# Covering a strand edge and a hydrophobic face on a LacI family regulator

An exposed β-strand beside a patch of nonpolar side chains poses two chemical problems: its backbone needs hydrogen-bond partners, while the patch needs a close-fitting cover. Here the site belonged to a LacI family DNA-binding transcriptional regulator from Gammaproteobacteria, and the binder was an 89-residue miniprotein. All structures and outcomes below were computed predictions, untested by experiment.

Target: MPGKLKMEEIASLTGYSVSTVSRVLSGKSYTSDRAREAIVRIARELGVLESMASGRLLINGIAVFAPERTFQGRGDIFYLEVTKGIAEASAPHNVWISYCGLEEQNADVKLFMEKASHKNINAIIIIGTDDSTIFKLASTLNKPCVLI

Starting binder: MVRIRLEKMPGNRLEIEVYEVSPSGEEKLVYSMDALMATEEQKKAVFLFIVEITLIRLKQSGGSMSKEELKEMVRELLEELGIEYEELN

Backbone model:
Amino acid sequence: MPGKLKMEEIASLTGYSVSTVSRVLSGKSYTSDRAREAIVRIARELGVLESMASGRLLINGIAVFAPERTFQGRGDIFYLEVTKGIAEASAPHNVWISYCGLEEQNADVKLFMEKASHKNINAIIIIGTDDSTIFKLASTLNKPCVLI
Amino acid sequence: MVRIRLEKMPGNRLEIEVYEVSPSGEEKLVYSMDALMATEEQKKAVFLFIVEITLIRLKQSGGSMSKEELKEMVRELLEELGIEYEELN
């Protein structure tokens, strides 16, 4: 449970009462989904959230897939900057980030599944590919996935 | 799943589209915007926006979020980060 000053900060930033913030963070079910999501988001950004039902998925590890040229700085530099931003935002939370090359065409499906299914990977980010086979396989992993 | 589609535009702008993607691969546009990235500070804010929406969405995949809730979250984050943008819907 966060300390009083942190709960007051969350209440101020979300516009909800300290009582509502306390109920959400203690797991009580009589708050609205909108209030719960807003309070959880701010608590996560402030680094005070460790034990929520879905929060543990992002504490362990993220697998980031992109064409190899992206990691080498030979592709569109914009996507390399996105990967750097993810690493920087994740560093205060001790999140492990695994980088894996995955080409736009003829993607290595076996390599994708091997890396994405790893027990320490709780979330998947796929950058720069439109391969529908990869998207379908990602959906079978029952892990959060964002496509960029 | 969520897709964040990015396209560079003339005038140091970035078109950003946020889609909900069904298990069958069908995409439904949730939000479309055109963000200014003329300065290094503006570029950093836009990159941070993309990172933050990604991380927030990853952490909330176990709960439900309506299209309207996702759209409002995007708008709130844009304002929070001070991004100069134009909504394209």

Binder V2 and I4, on the first strand, made backbone hydrogen bonds with target L147, while the binder's first helix lay across target F78, G85, I86, I125 and V146. Each mutant was built on and compared with the baseline, the best design so far.

## The first helix and its surroundings

I50->L + E52->L was predicted to be very harmful. Binder I50 had rested on target F78, and E52 had grazed target A89. Neither leucine held a steady contact, and the binder shifted. Leucine branches differently from isoleucine, which may have spoiled the fit, but the two substitutions could not be separated.

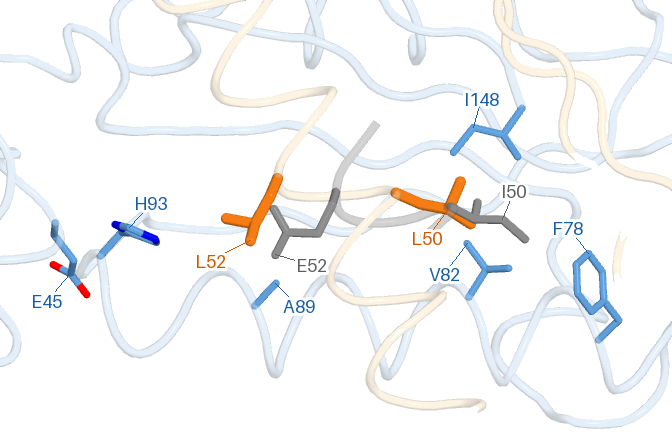
I50->L + E52->L near target F78 and A89, with old side chains gray, new ones orange and target residues blue. Dashes in these pictures mark polar contacts in a single prediction; a bond that most other predictions lack is treated as absent in the text.

V51->I + E80->W was expected to hurt. Like valine, binder I51 lay against target G85 and I86, while W80, on the second helix, brushed target T31 and D33. Either added bulk might have caused the accompanying shift in pose.

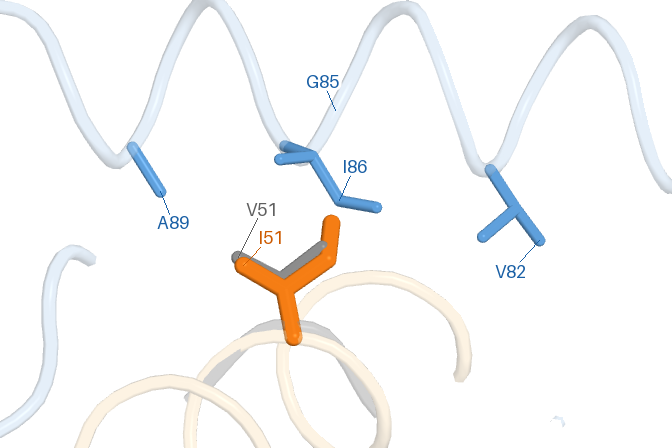
V51->I by target G85 and I86, with the old binder overlaid on the new pose.

V51->L + Q60->R was predicted to be harmless, without being an improvement. Binder L51 traded target G85 and I86 for A89 and S90, and position 60 remained out of steady contact. Gains at target L147 and S139 may have offset a loss at target E81.

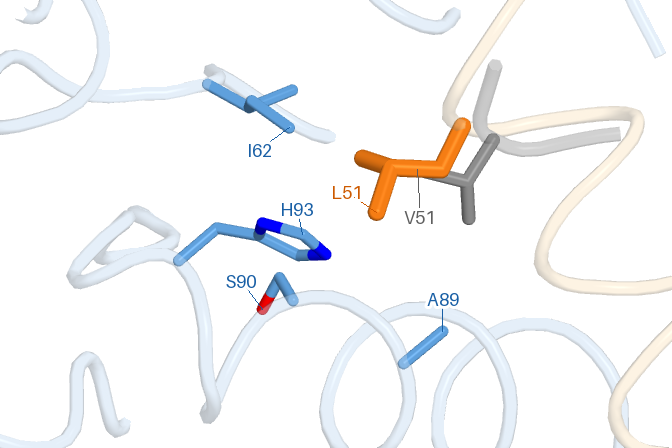
V51->L by target A89 and S90, with the old binder overlaid on the new pose.

The mutant L6->W + L58->M was predicted to bind more weakly. On the first strand, binder W6 kept target F78 but exchanged I148 for Y79. Binder L58 had filled a hydrophobic patch of target A123, I125, P144, C145 and V146; methionine reached target I59 but retained only A123 and P144. Binder K8 also left target F78, so either site could have been responsible.

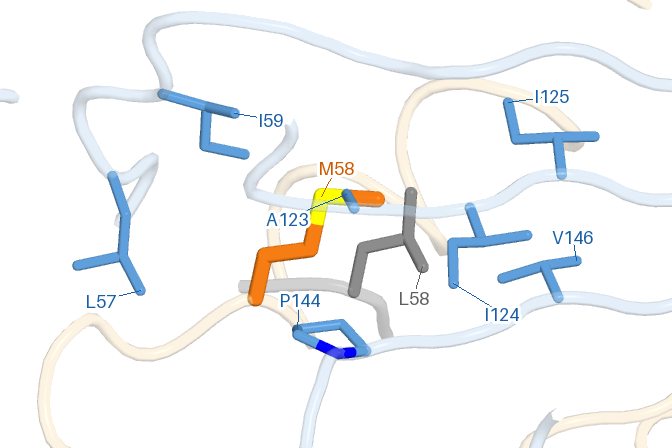
L58->M among target I59, A123, I125, P144 and V146.

I50->M + V51->A was expected to hurt badly. The original helix residues had covered target F78, G85 and I86, but the mutant could not be placed with confidence, leaving no contacts to interpret. Both mutants altering binder I50 had fared very poorly, suggesting that its shape mattered, although neither changed it alone.

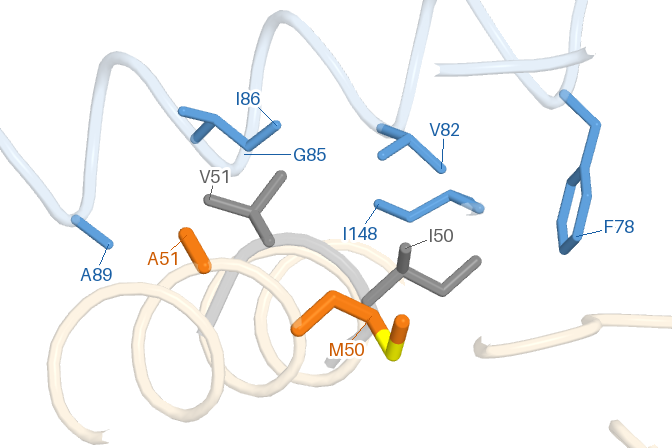
I50->M + V51->A near target F78, G85 and I86.

R5->Q + I56->M was predicted to be harmful. Neither binder position, one in the strand and one in the helix, touched the target steadily before or after. The pose moved and binder V21 reached target F135, but the contacts did not explain the decline.

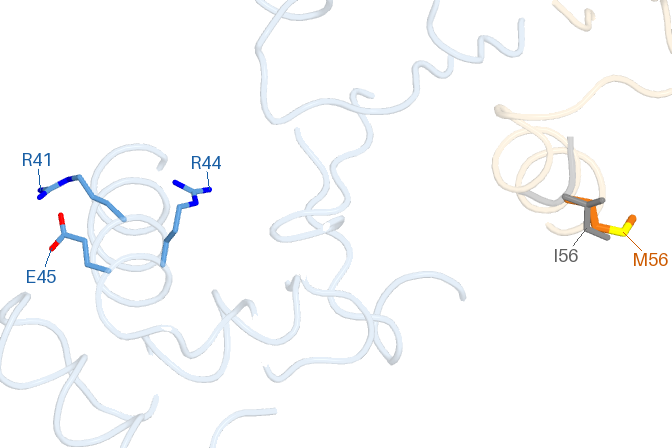
I56->M with target R41, R44 and E45.

## The helix end and the paired strand

R57->Y + S61->A was predicted to bind more tightly and became the baseline. Binder R57 had only grazed target V146, whereas tyrosine packed against it, plausibly because a flat ring suits a nonpolar surface. In the following loop, binder A61 gave up serine's contact with target P144. The pose also shifted, bringing binder L55 onto target A89.

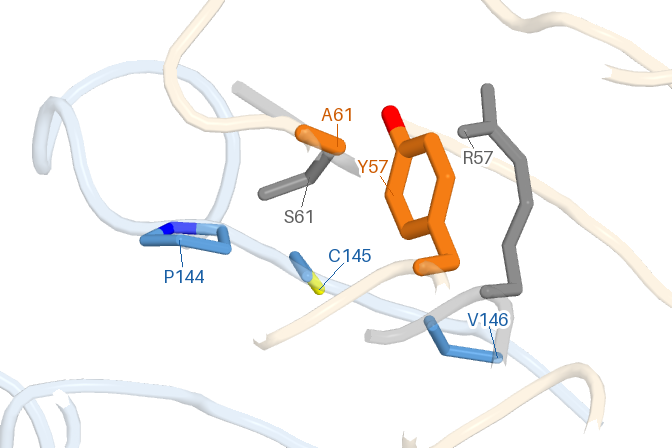
R57->Y + S61->A beside target P144, C145 and V146.

I4->L + E76->K was expected to make little difference. Binder L4 turned from target V146 to I148 but kept the hydrogen bond to target L147, which involves only backbone atoms. On the second helix, binder K76 lost glutamate's faint contact with target S19.

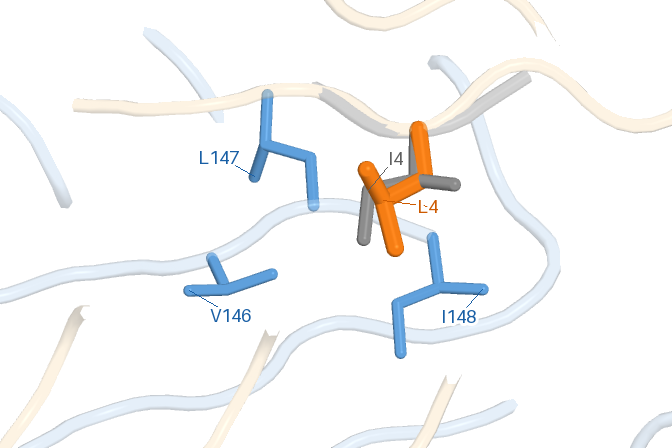
I4->L along target V146, L147 and I148.

Weaker binding was predicted for L58->G + L77->Y. With no side chain, binder G58 left the hydrophobic patch, keeping only a trace of contact with target P144, and binder Y77 merely skimmed target S51. The shifted binder also lost the salt bridge from its K8 to target D76. The emptied patch was a likely cause, though not an isolated one.

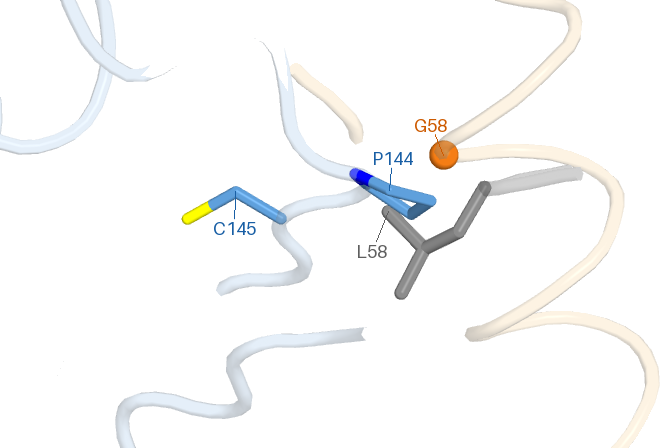
L58->G by target P144 and C145, with the old binder overlaid on the new pose.

M1->K was predicted to be neutral. At the strand's tip, methionine had touched target S139, C145 and L147. Lysine lost L147 but lay against target F135 and hydrogen-bonded to its backbone and to S139. Such bonds compete with water, which may explain the lack of gain.

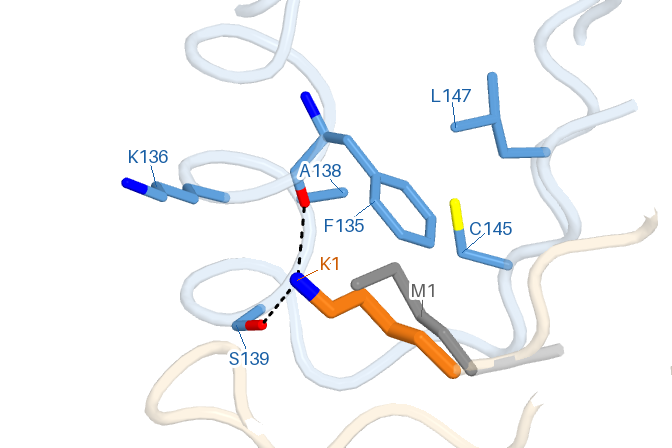
M1->K among target F135, S139, C145 and L147.

L6->M + L58->F was expected neither to help nor to hurt. Binder M6 added target Y79 to its contact with F78. Binder F58 covered all of leucine's patch and extended to target I59 and I62. The patch evidently had room for a ring, but wider coverage brought this pair no advantage.

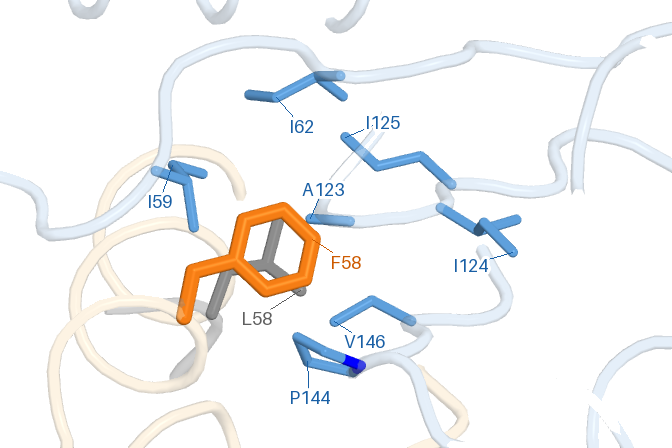
L58->F among target I59, I62, A123, I125 and V146.

L6->M + A61->S was predicted to be helpful and was carried forward. Binder M6 again spanned target F78 and Y79. In a shifted pose, the restored binder S61 met target Y30, as did binder I56, and binder R3 hydrogen-bonded to the backbone of target T129. Methionine's flexibility may have suited the aromatic pair, but neither substitution was tested alone.

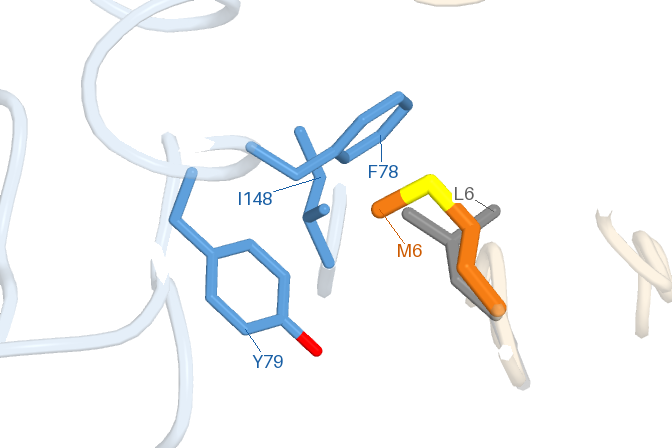
L6->M beside target F78, Y79 and I148.

## The helix face and the rim

Q60->E was predicted to be harmless. Late in the first helix, glutamine had touched target Y30 and R56 and hydrogen-bonded to the backbone of target T31. Glutamate only brushed Y30, suggesting that those contacts had contributed little.

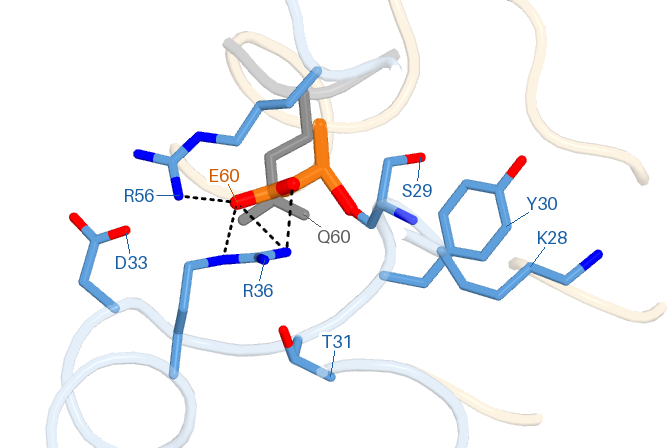
Q60->E near target Y30, T31 and R56.

Tighter binding was predicted for V51->G, which became the baseline. Valine had pressed against target V82, G85 and I86; glycine made only light contact with target G85, I86 and A89. As the pose adjusted, binder F47 reached target V82 and binder L48 reached target E88 and A89, while the contacts with target T129 and Y79 disappeared. Glycine usually destabilizes helices, but here it may have let the neighbours settle against the target. The earlier alanine mutant had also altered I50, so it had not tested small size alone.

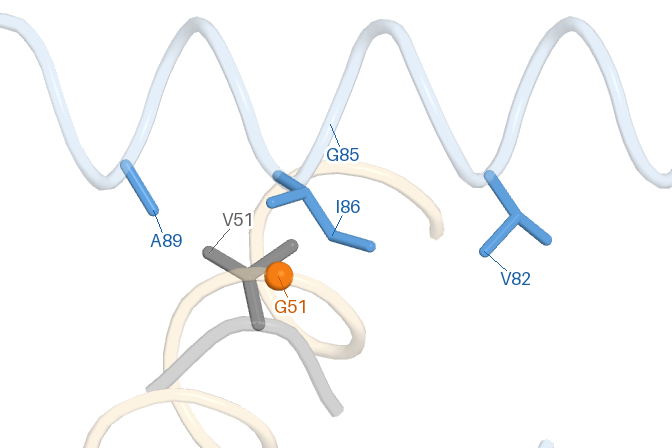
V51->G facing target V82, G85, I86 and A89.

S61->E + E69->S left predicted binding about the same. Binder S61 had by then returned to target P144; glutamate kept that contact and added a hydrogen bond to the backbone of target C145, without evident benefit. Binder position 69 made no steady contact either way.

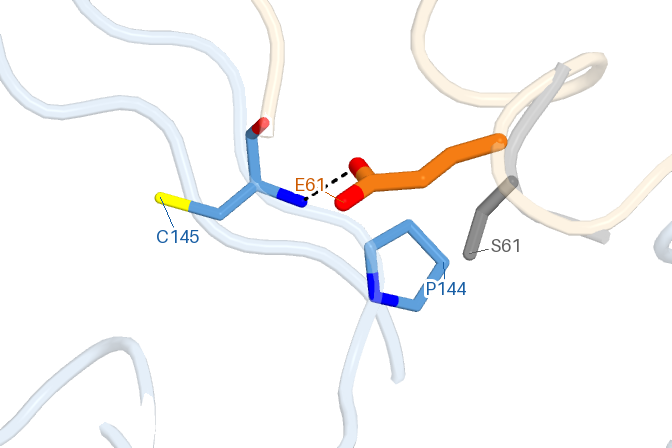
S61->E beside target P144 and C145.

R3->Q + S61->D was predicted to be harmless. Binder Q3 stayed on target L147 but lost arginine's salt bridge to target D130, and binder D61 let go of target P144. Both lost contacts therefore appeared dispensable.

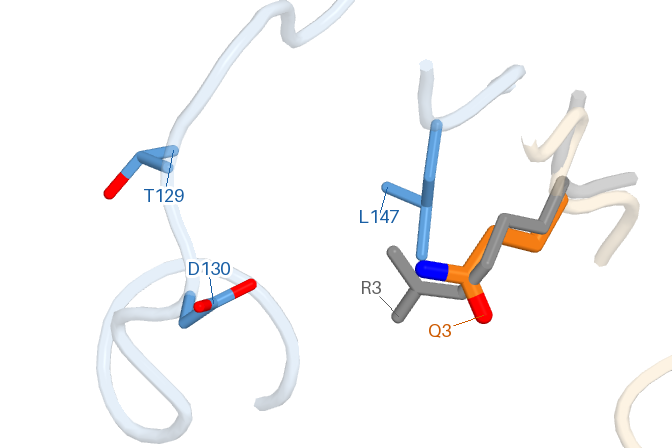
R3->Q near target T129, D130 and L147.

E69->S alone was expected to have no real effect. Neither side chain engaged the target steadily from the second helix, consistent with a position outside the interface.

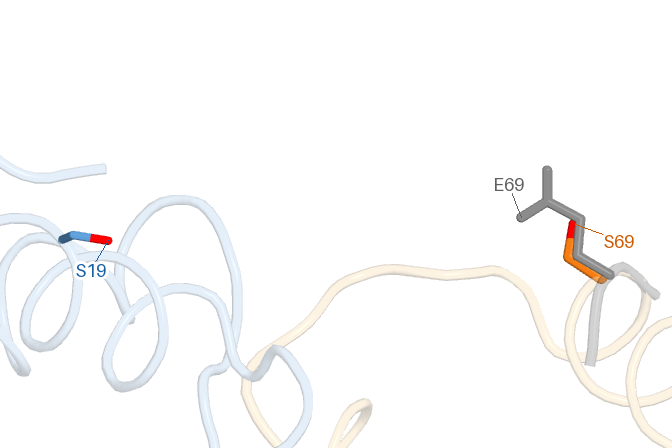
E69->S with target S19.

Y57->H was predicted to bind about as tightly as the baseline. In this pose tyrosine only grazed target V146, and the smaller histidine ring did likewise, while binder I4 gained target I148. Tyrosine itself did not seem essential.

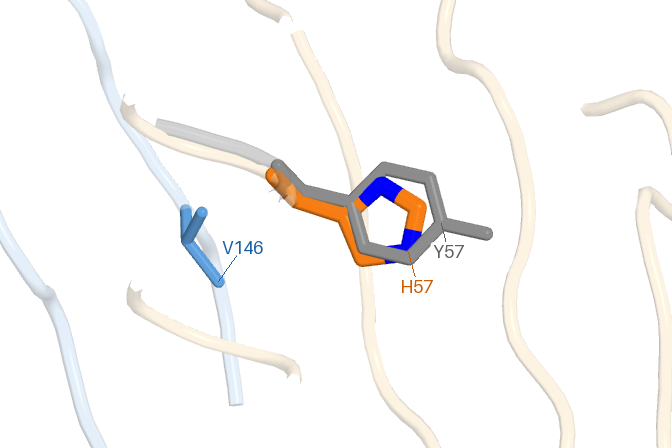
Y57->H beside target V146.

## What the target wants from a binder

The best design carried L6->M + V51->G + R57->Y. It had a confidently modelled interface and was predicted to bind much more tightly than the starting binder.

Final binder: MVRIRMEKMPGNRLEIEVYEVSPSGEEKLVYSMDALMATEEQKKAVFLFIGEITLIYLKQSGGSMSKEELKEMVRELLEELGIEYEELN

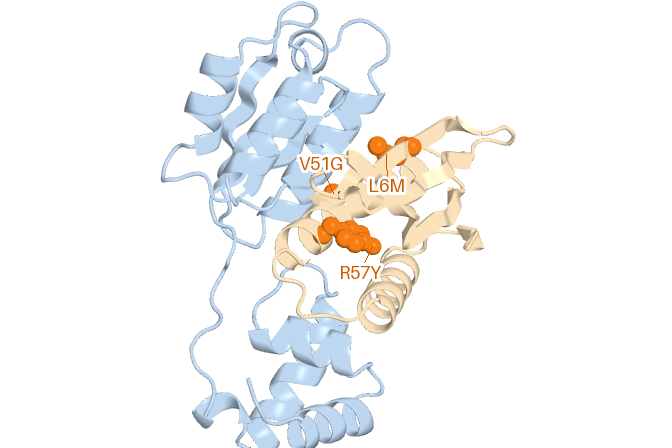
The final complex, with the target pale blue, the binder pale orange and side chains that differ from the start as orange spheres.

The predictions favored backbone pairing of binder positions 2 and 4 with target L147, with a nonpolar cover on either side. Binder M6, L14 and F47 covered target F78, with binder K8 bridging to target D76. Binder T54 and L58 covered target I125 and V146, and position 58 appeared to need a bulky hydrophobe such as leucine or phenylalanine. Opposite target G85, glycine was favored at binder position 51, with binder L48 and L55 resting on target A89. A ring suited binder position 57, though its own contribution remained uncertain.

Extra hydrogen bonds at binder positions 1 and 61 brought no predicted gain. The predictions argued against replacing binder I50, placing tryptophan at position 6, or putting glycine or methionine at position 58, with the caution that each warning came from paired substitutions.